A tyrosine sits on a helix at the centre of this target's binding site, with a tryptophan and a phenylalanine in the loops on either side. The target is a JAB domain-containing protein from Myxococcota, possibly just one domain of it, and the binder was a 66-residue minibinder.

Target sequence: MSGSVPAIRPEHLASIYRHAQATFPKECCGFILGASGDAPAQLVECENWQDKYHAVDPETFPRTAERAYMFGAKDTRRLADSFDGETPATIIYHSHPRVGAYFSEEDTRAALSAGWAVDYLVVDCQEDHVAGAVLFRREGQAFVEVARFPGERG

Starting binder: MKKKIKKFVKLLKKLFSNEELKDDLFSNFSIDDDDSNKVLAKKLKEVFPDTFSFEELLEIIIEFRK

Modelled complex:
Amino acid sequence: MSGSVPAIRPEHLASIYRHAQATFPKECCGFILGASGDAPAQLVECENWQDKYHAVDPETFPRTAERAYMFGAKDTRRLADSFDGETPATIIYHSHPRVGAYFSEEDTRAALSAGWAVDYLVVDCQEDHVAGAVLFRREGQAFVEVARFPGERG
Amino acid sequence: MKKKIKKFVKLLKKLFSNEELKDDLFSNFSIDDDDSNKVLAKKLKEVFPDTFSFEELLEIIIEFRK
Repeated sequence: MSGSVPAIRPEHLASIYRHAQATFPKECCGFILGASGDAPAQLVECENWQDKYHAVDPETFPRTAERAYMFGAKDTRRLADSFDGETPATIIYHSHPRVGAYFSEEDTRAALSAGWAVDYLVVDCQEDHVAGAVLFRREGQAFVEVARFPGERG
Repeated sequence: MKKKIKKFVKLLKKLFSNEELKDDLFSNFSIDDDDSNKVLAKKLKEVFPDTFSFEELLEIIIEFRK
């Protein structure tokens, strides 16, 4: 199945790329709420709380924010509530500092556990530029690439 | 007792002892000390949608509240 039509408005992609660069070498994260009626889709840039959880319990949360992300409760609540409203989230995004835009086995397990009908955008964020991004969509028990986006300088 | 459950009970104790994380969790998910075990498990499943199952959270909360 081709990924011929991007699901992401250009101004949102540009903001996501800036967010990734501003957060480097840590992962950035956030989500996009879908459009409803006359209201356009809304980008929500989130704080990565991974280091806070790591500091509290590194046994349960062994990775720091350079290698993982977690939403804070406020953003998690907004994301979860969206699925019961008129503007359900359509995309969750995060960046990968240095390592490329792939959807790991751990990303897959987490996404399947959450069970939300969203696509996942992974941004390939290098020290001084964004190399690109890949959009992944659930197909059965796996996530497959459905779109690629060119990079830009941060 | 399952070692996994005891590990996660320790996690809950650490989370609820950290003022910033506790305030974030309690205010945004309306967590109340009087919540039943099932109600609290449902709220915590929303907080950690990709970390624990509802059944795991219920077992953790029962043990946490002993």

Every structure and binding outcome here was computed from a model, and none was measured. Each candidate added mutations to the parent, meaning the best binder so far.

Versus the starting binder, N28→Y was predicted to bind about equally well. On the binder's second helix, N28 had rested against the target's A73 and K74 while its backbone hydrogen-bonded to R77. Tyrosine kept the packing and lost the bond, and its larger ring found no new partner. The parent stayed.

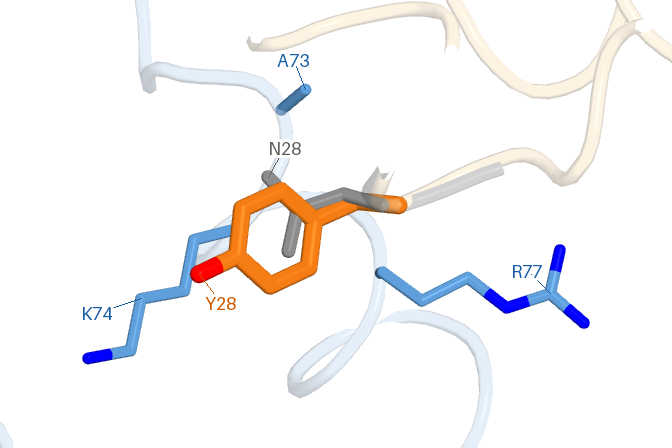
N28→Y beside the target's A73, K74 and R77, with the old side chain in gray, the new one in orange and target residues in blue. The close-ups each come from a single predicted structure, whose polar contacts are dashed; a bond that most other predictions lack is treated as absent in the text.

Predicted affinity following E20→D turned out essentially unchanged. The shorter acid, also on the second helix, still touched the target's W49 and formed a salt bridge with its K52. The pose shifted, drawing the binder's L11 off the target's T60 and F61, and the mutation was not kept.

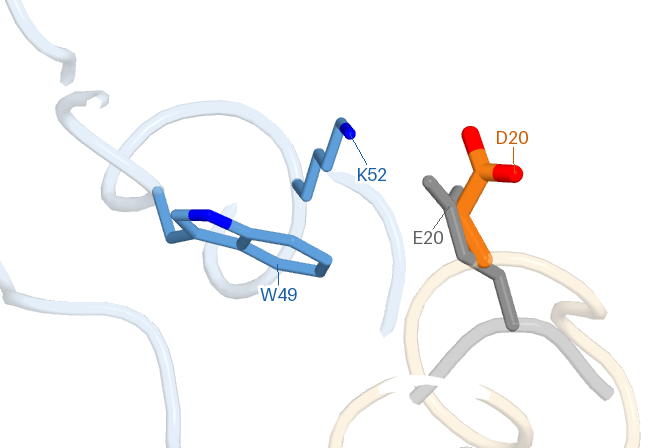
E20→D with the target's W49 and K52.

Carrying L11→F + D24→E, the binder was predicted to be stronger than its parent. On the first helix, L11 had reached the target's D57, T60 and F61, and phenylalanine added Y53 and V56. A broad ring plausibly suited this partly aromatic surface. E24, on the second helix, stayed against the target's W49 but gave up the aspartate's hydrogen bond to the A73 backbone. Neither mutation was tested alone, and the pair became the new parent.

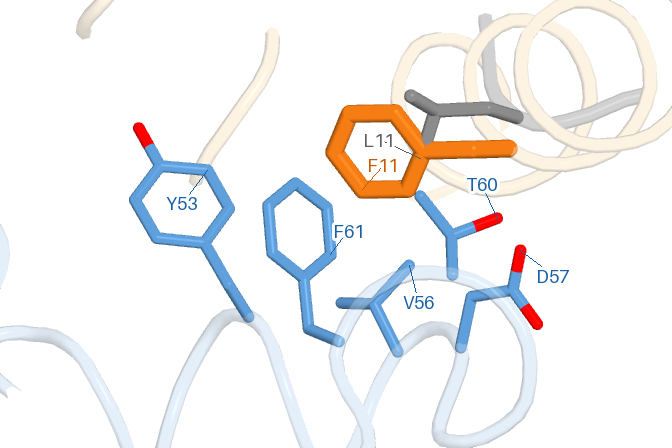
L11→F among the target's Y53, V56, D57, T60 and F61.

Against that parent, F11→R + L21→F + F48→L was predicted to bind far worse. No reliable pose emerged, so there were no new contacts to read. The mutations put a charge where F11 had lain, enlarged the leucine touching the target's W49, and removed a loop ring that met its Y53 and M70. Any of these could have been responsible.

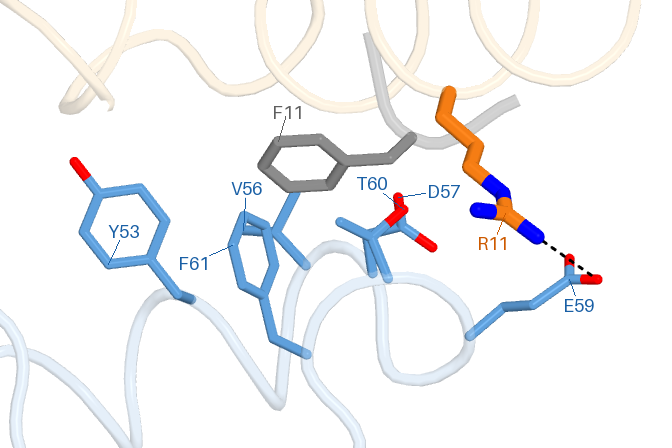
F11→R near the target's Y53, V56, D57, E59, T60 and F61.

Modelled affinity after L25→F came out much lower. L25, on the second helix, had only grazed the target's Y53 and A73, and with phenylalanine the binder could not be placed with confidence. Extra bulk may have disturbed how the helix sat, though no contacts were available to confirm it.

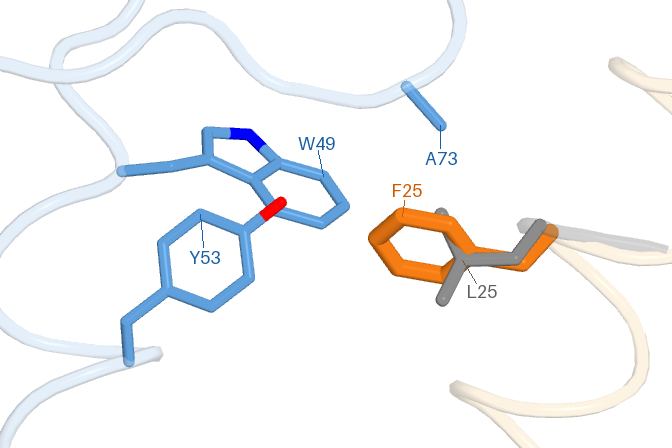
L25→F near the target's W49, Y53 and A73.

With N18→D + K45→H + P49→I, the binder was expected to be far weaker than its parent. D18, in a loop, settled against the target's V56, but histidine on the third helix lost the hydrogen bonds K45 had made to the target's S113. In the following loop, isoleucine still reached the target's W116, yet lacked proline's contact with T76 and its backbone-to-backbone bond with A114. Proline's rigid ring may have helped hold that loop in place, although the three effects could not be separated.

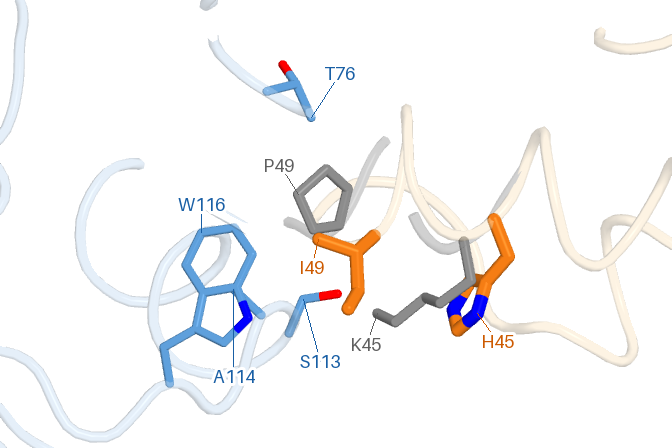
P49→I and K45→H beside the target's T76, S113, A114 and W116.

Relative to the parent, D50→T was predicted to bind better. This loop residue lay against the target's A110 before and after, and with threonine its backbone also hydrogen-bonded to R109. A small, neutral side chain probably suited an alanine neighbour better than a carboxylate, which is costly to shield from water. T50 was carried forward.

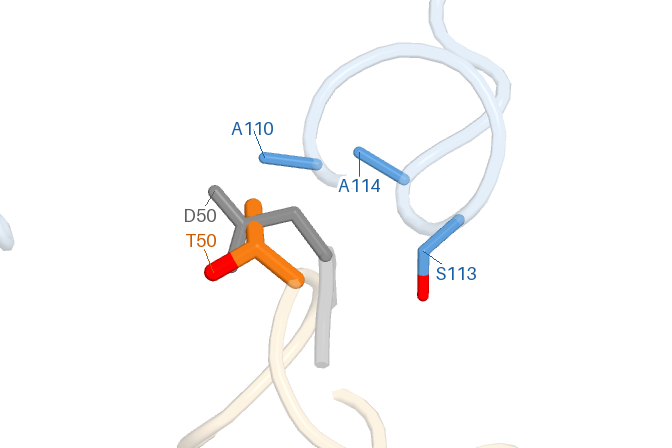
D50→T with the target's A110, S113 and A114.

Computed affinity following E46→F + E55→S + L57→M fell sharply. On the third helix, phenylalanine traded E46's salt bridge with the target's R77 for contact with A80, and the binder's K45 lost a hydrogen bond to the target's S113. The other two positions, on the fourth helix, made no lasting target contact before or after, so any effect of theirs was presumably indirect.

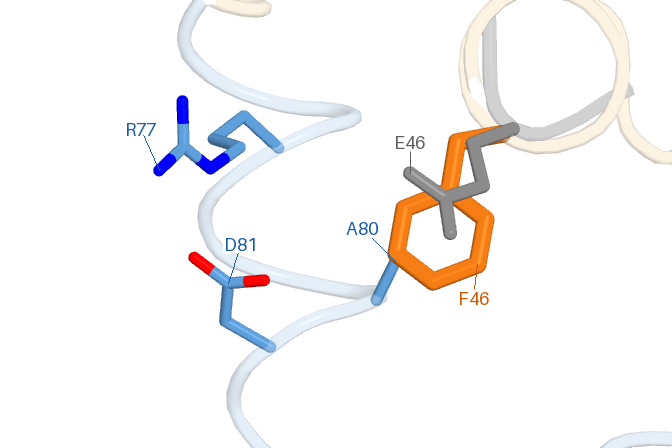
E46→F beside the target's R77, A80 and D81.

Carrying N28→D + T51→I, the binder was predicted to be weaker than its parent. Aspartate only brushed the target's K74 and R77, losing the asparagine's packing and backbone hydrogen bond. In the loop, isoleucine touched the target's F61 just as threonine had.

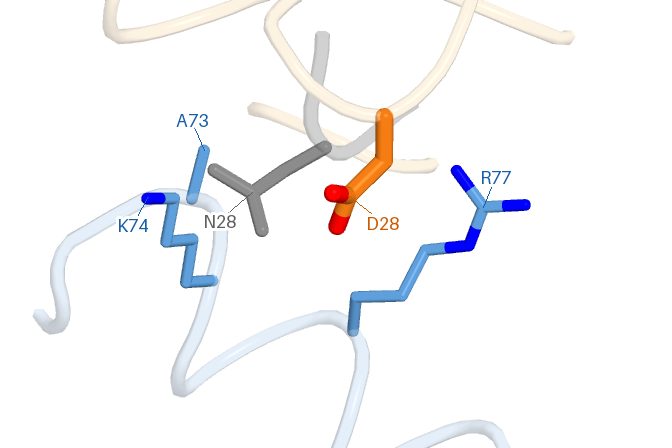
N28→D with the target's A73, K74 and R77.

Versus the same parent, N28→D alone was predicted to bind far worse. D28 touched only the target's R77, and on the first helix the binder's F11 lost contact with the target's T60, as did K14 with V56 and D57. The drop had been smaller with I51 present, hinting that a more hydrophobic neighbour for the target's F61 was helpful.

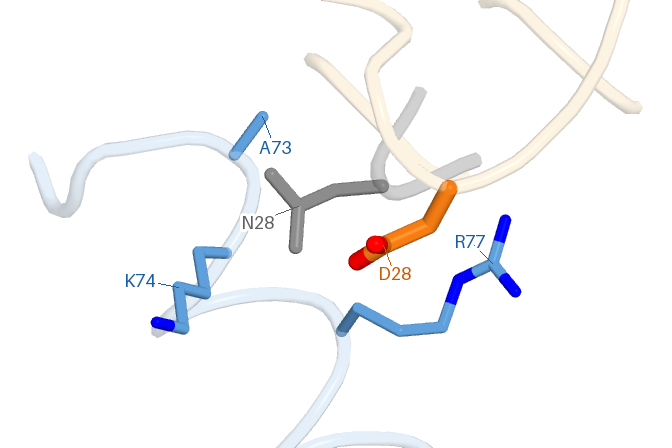
N28→D near the target's A73, K74 and R77.

Predicted affinity after F8→E + V47→K + F52→I was much lower. The model found no convincing pose. F8, on the first helix, had touched the target's T60, while V47 on the third helix and F52 in the loop had only skimmed the target. Replacing two hydrophobic residues with charges might have unsettled the binder's own fold.

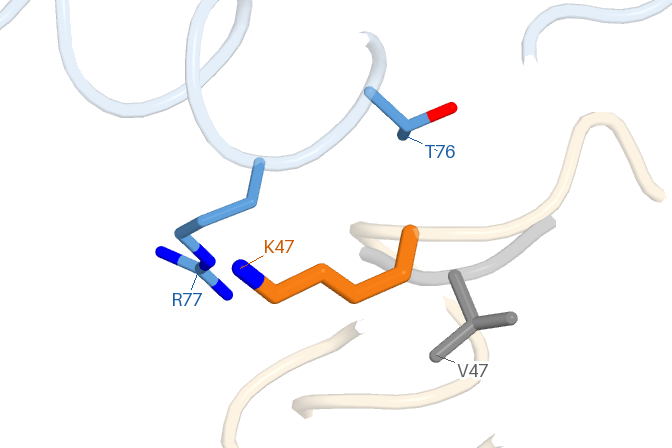
V47→K near the target's T76 and R77, with the variant laid onto the parent's pose.

With K7→Q + V47→A, the binder was expected to be stronger than its parent. K7, on the first helix, had simply leaned against the target's E59. Glutamine kept that contact and added hydrogen bonds to the E59 backbone and T60, as an amide that both donates and accepts can do. A47, like the valine, hardly reached the target's T76. The new bonds offered a plausible but untested explanation, and both mutations were kept.

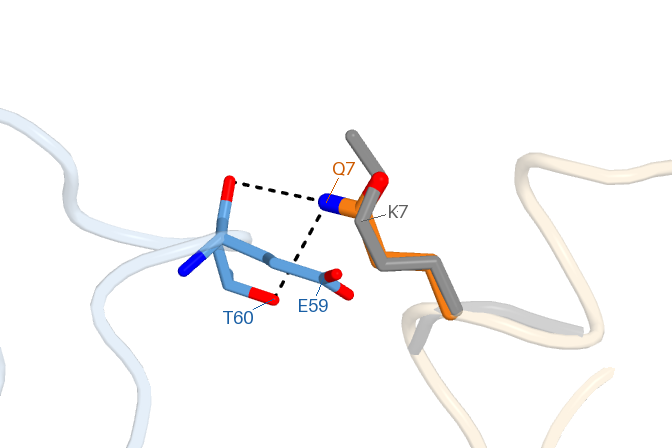
K7→Q with the target's E59 and T60.

Compared with this parent, L21→M + E46→M + T51→I was predicted to bind better. L21 had by then been touching only the target's W49, whereas the longer, flexible methionine also reached K52, Y53 and V56. M46 met the target's A80, replacing a glutamate that now only skirted T76 and R77, and I51 stayed against F61. The binder's T50 lost its backbone bond to the target's R109. Wider hydrophobic contact probably helped, and all three went into the next parent.

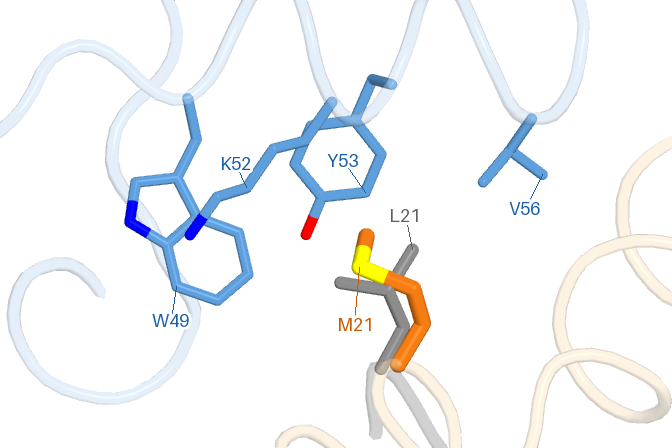
L21→M among the target's W49, K52, Y53 and V56.

Modelled affinity following L25→F + N28→D + K42→E turned out far lower. This time F25 found a place against the target's Y53 and A73, while the binder's M21 lost touch with the target's K52. D28 kept the asparagine's contacts and added a hydrogen bond to the target's K74 backbone. Position 42, on the third helix, stayed clear of the target. These contacts did not explain so large a loss.

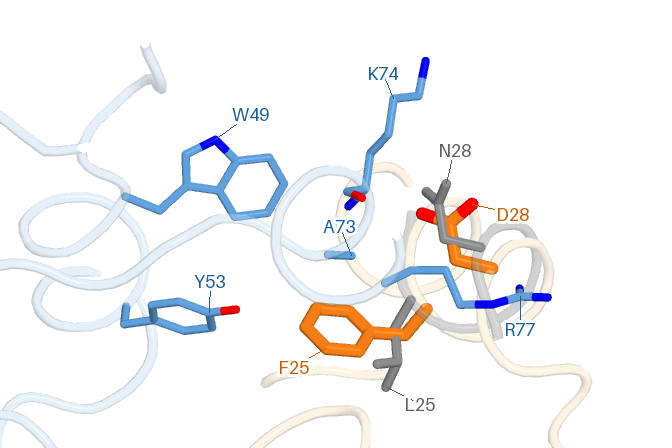
N28→D and L25→F with the target's W49, Y53, A73, K74 and R77.

Carrying only N28→D on this newer parent, the binder was again predicted to be far weaker. Aspartate kept the backbone bond to the target's R77 but left A73. The binder's Q7 lost its bond to the target's T60, and K14 its packing with V56 and D57. Since neutral tyrosine had been tolerated earlier, the charge itself seemed a likely problem, despite the basic neighbours.

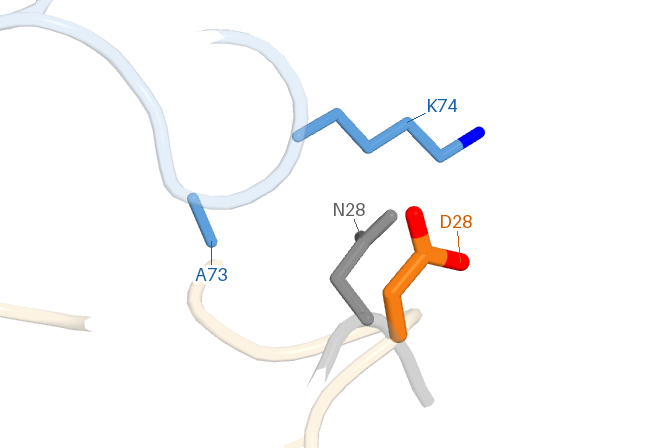
N28→D beside the target's A73 and K74.

Versus the parent, N28→D + F29→A + P49→V was predicted to bind worse. D28 formed a salt bridge with the target's R77, but alanine gave up the ring that had spanned A73, T76 and R77 from the second helix. V49 kept contact with the target's A114 and W116, while losing T76 and the backbone bond with A114.

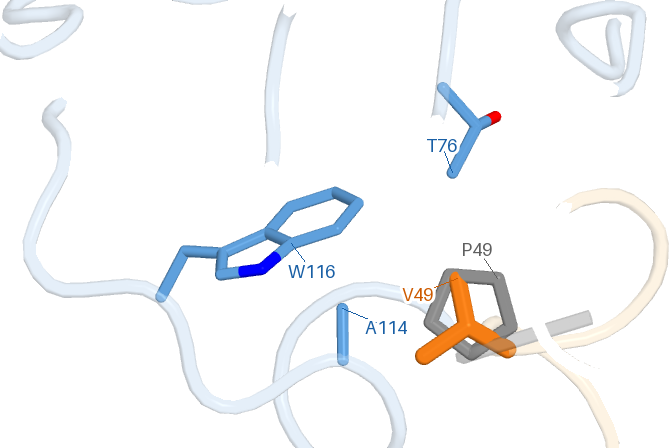
P49→V with the target's T76, A114 and W116.

Computed affinity after N28→D + F29→A came out much lower. D28 scarcely reached the target's R77, A29 had no lasting contact, and the binder's F11 lost touch with the target's Y53. Valine at binder position 49 had apparently softened the loss, so proline was not necessarily best in every background. The parent stayed.

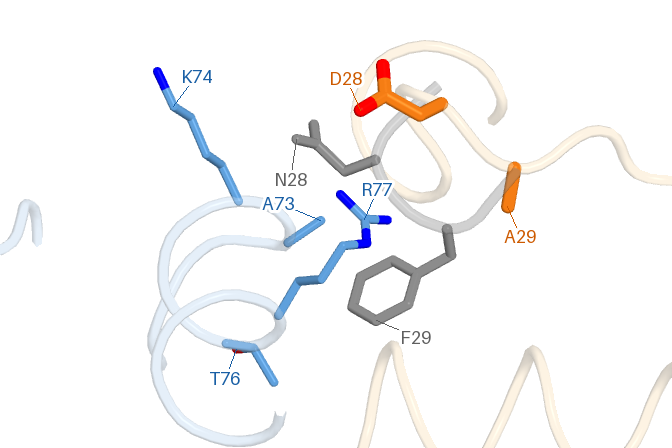
N28→D and F29→A near the target's A73, K74, T76 and R77.

The best design overall carried K7→Q + L11→F + L21→M + D24→E + E46→M + V47→A + D50→T + T51→I. It was predicted to bind far better than the starting binder, with a confidently modelled interface.

Final binder: MKKKIKQFVKFLKKLFSNEEMKDELFSNFSIDDDDSNKVLAKKLKMAFPTIFSFEELLEIIIEFRK

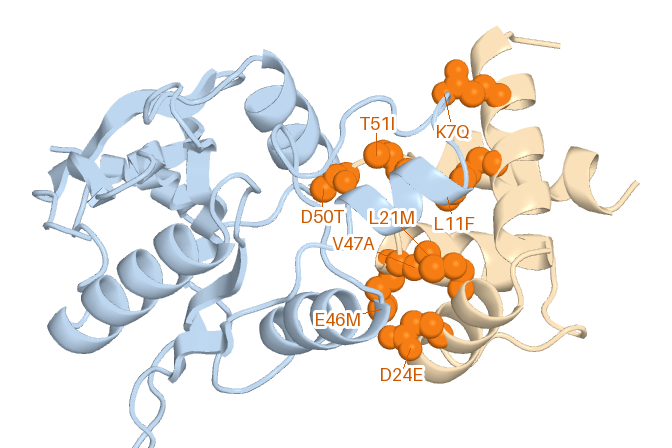
The final complex, with the target in pale blue, the binder in pale orange and side chains that differ from the start as orange spheres.

For this target, the predictions favored hydrophobic cover around Y53, supplied by the binder's F11, M21 and F48. Aromatic F11 stretched to the target's F61, where I51 joined it, and flexible M21 reached the target's W49. The binder's F29 and M46 lined the helix running through the target's A73 to A80, while P49 lay against its A114 and W116.

Polar residues served at the edges, with the binder's Q7 bonding to the target's T60, K10 and K14 pairing with E59 and D57, and K45 bonding to the S113 backbone. The clearest single-mutation preferences were for neutral residues: threonine over aspartate at binder position 50, and asparagine over aspartate at 28. The predictions argued against phenylalanine at 25 and, less directly because those mutations came in groups, against charges at 8, 11 and 47.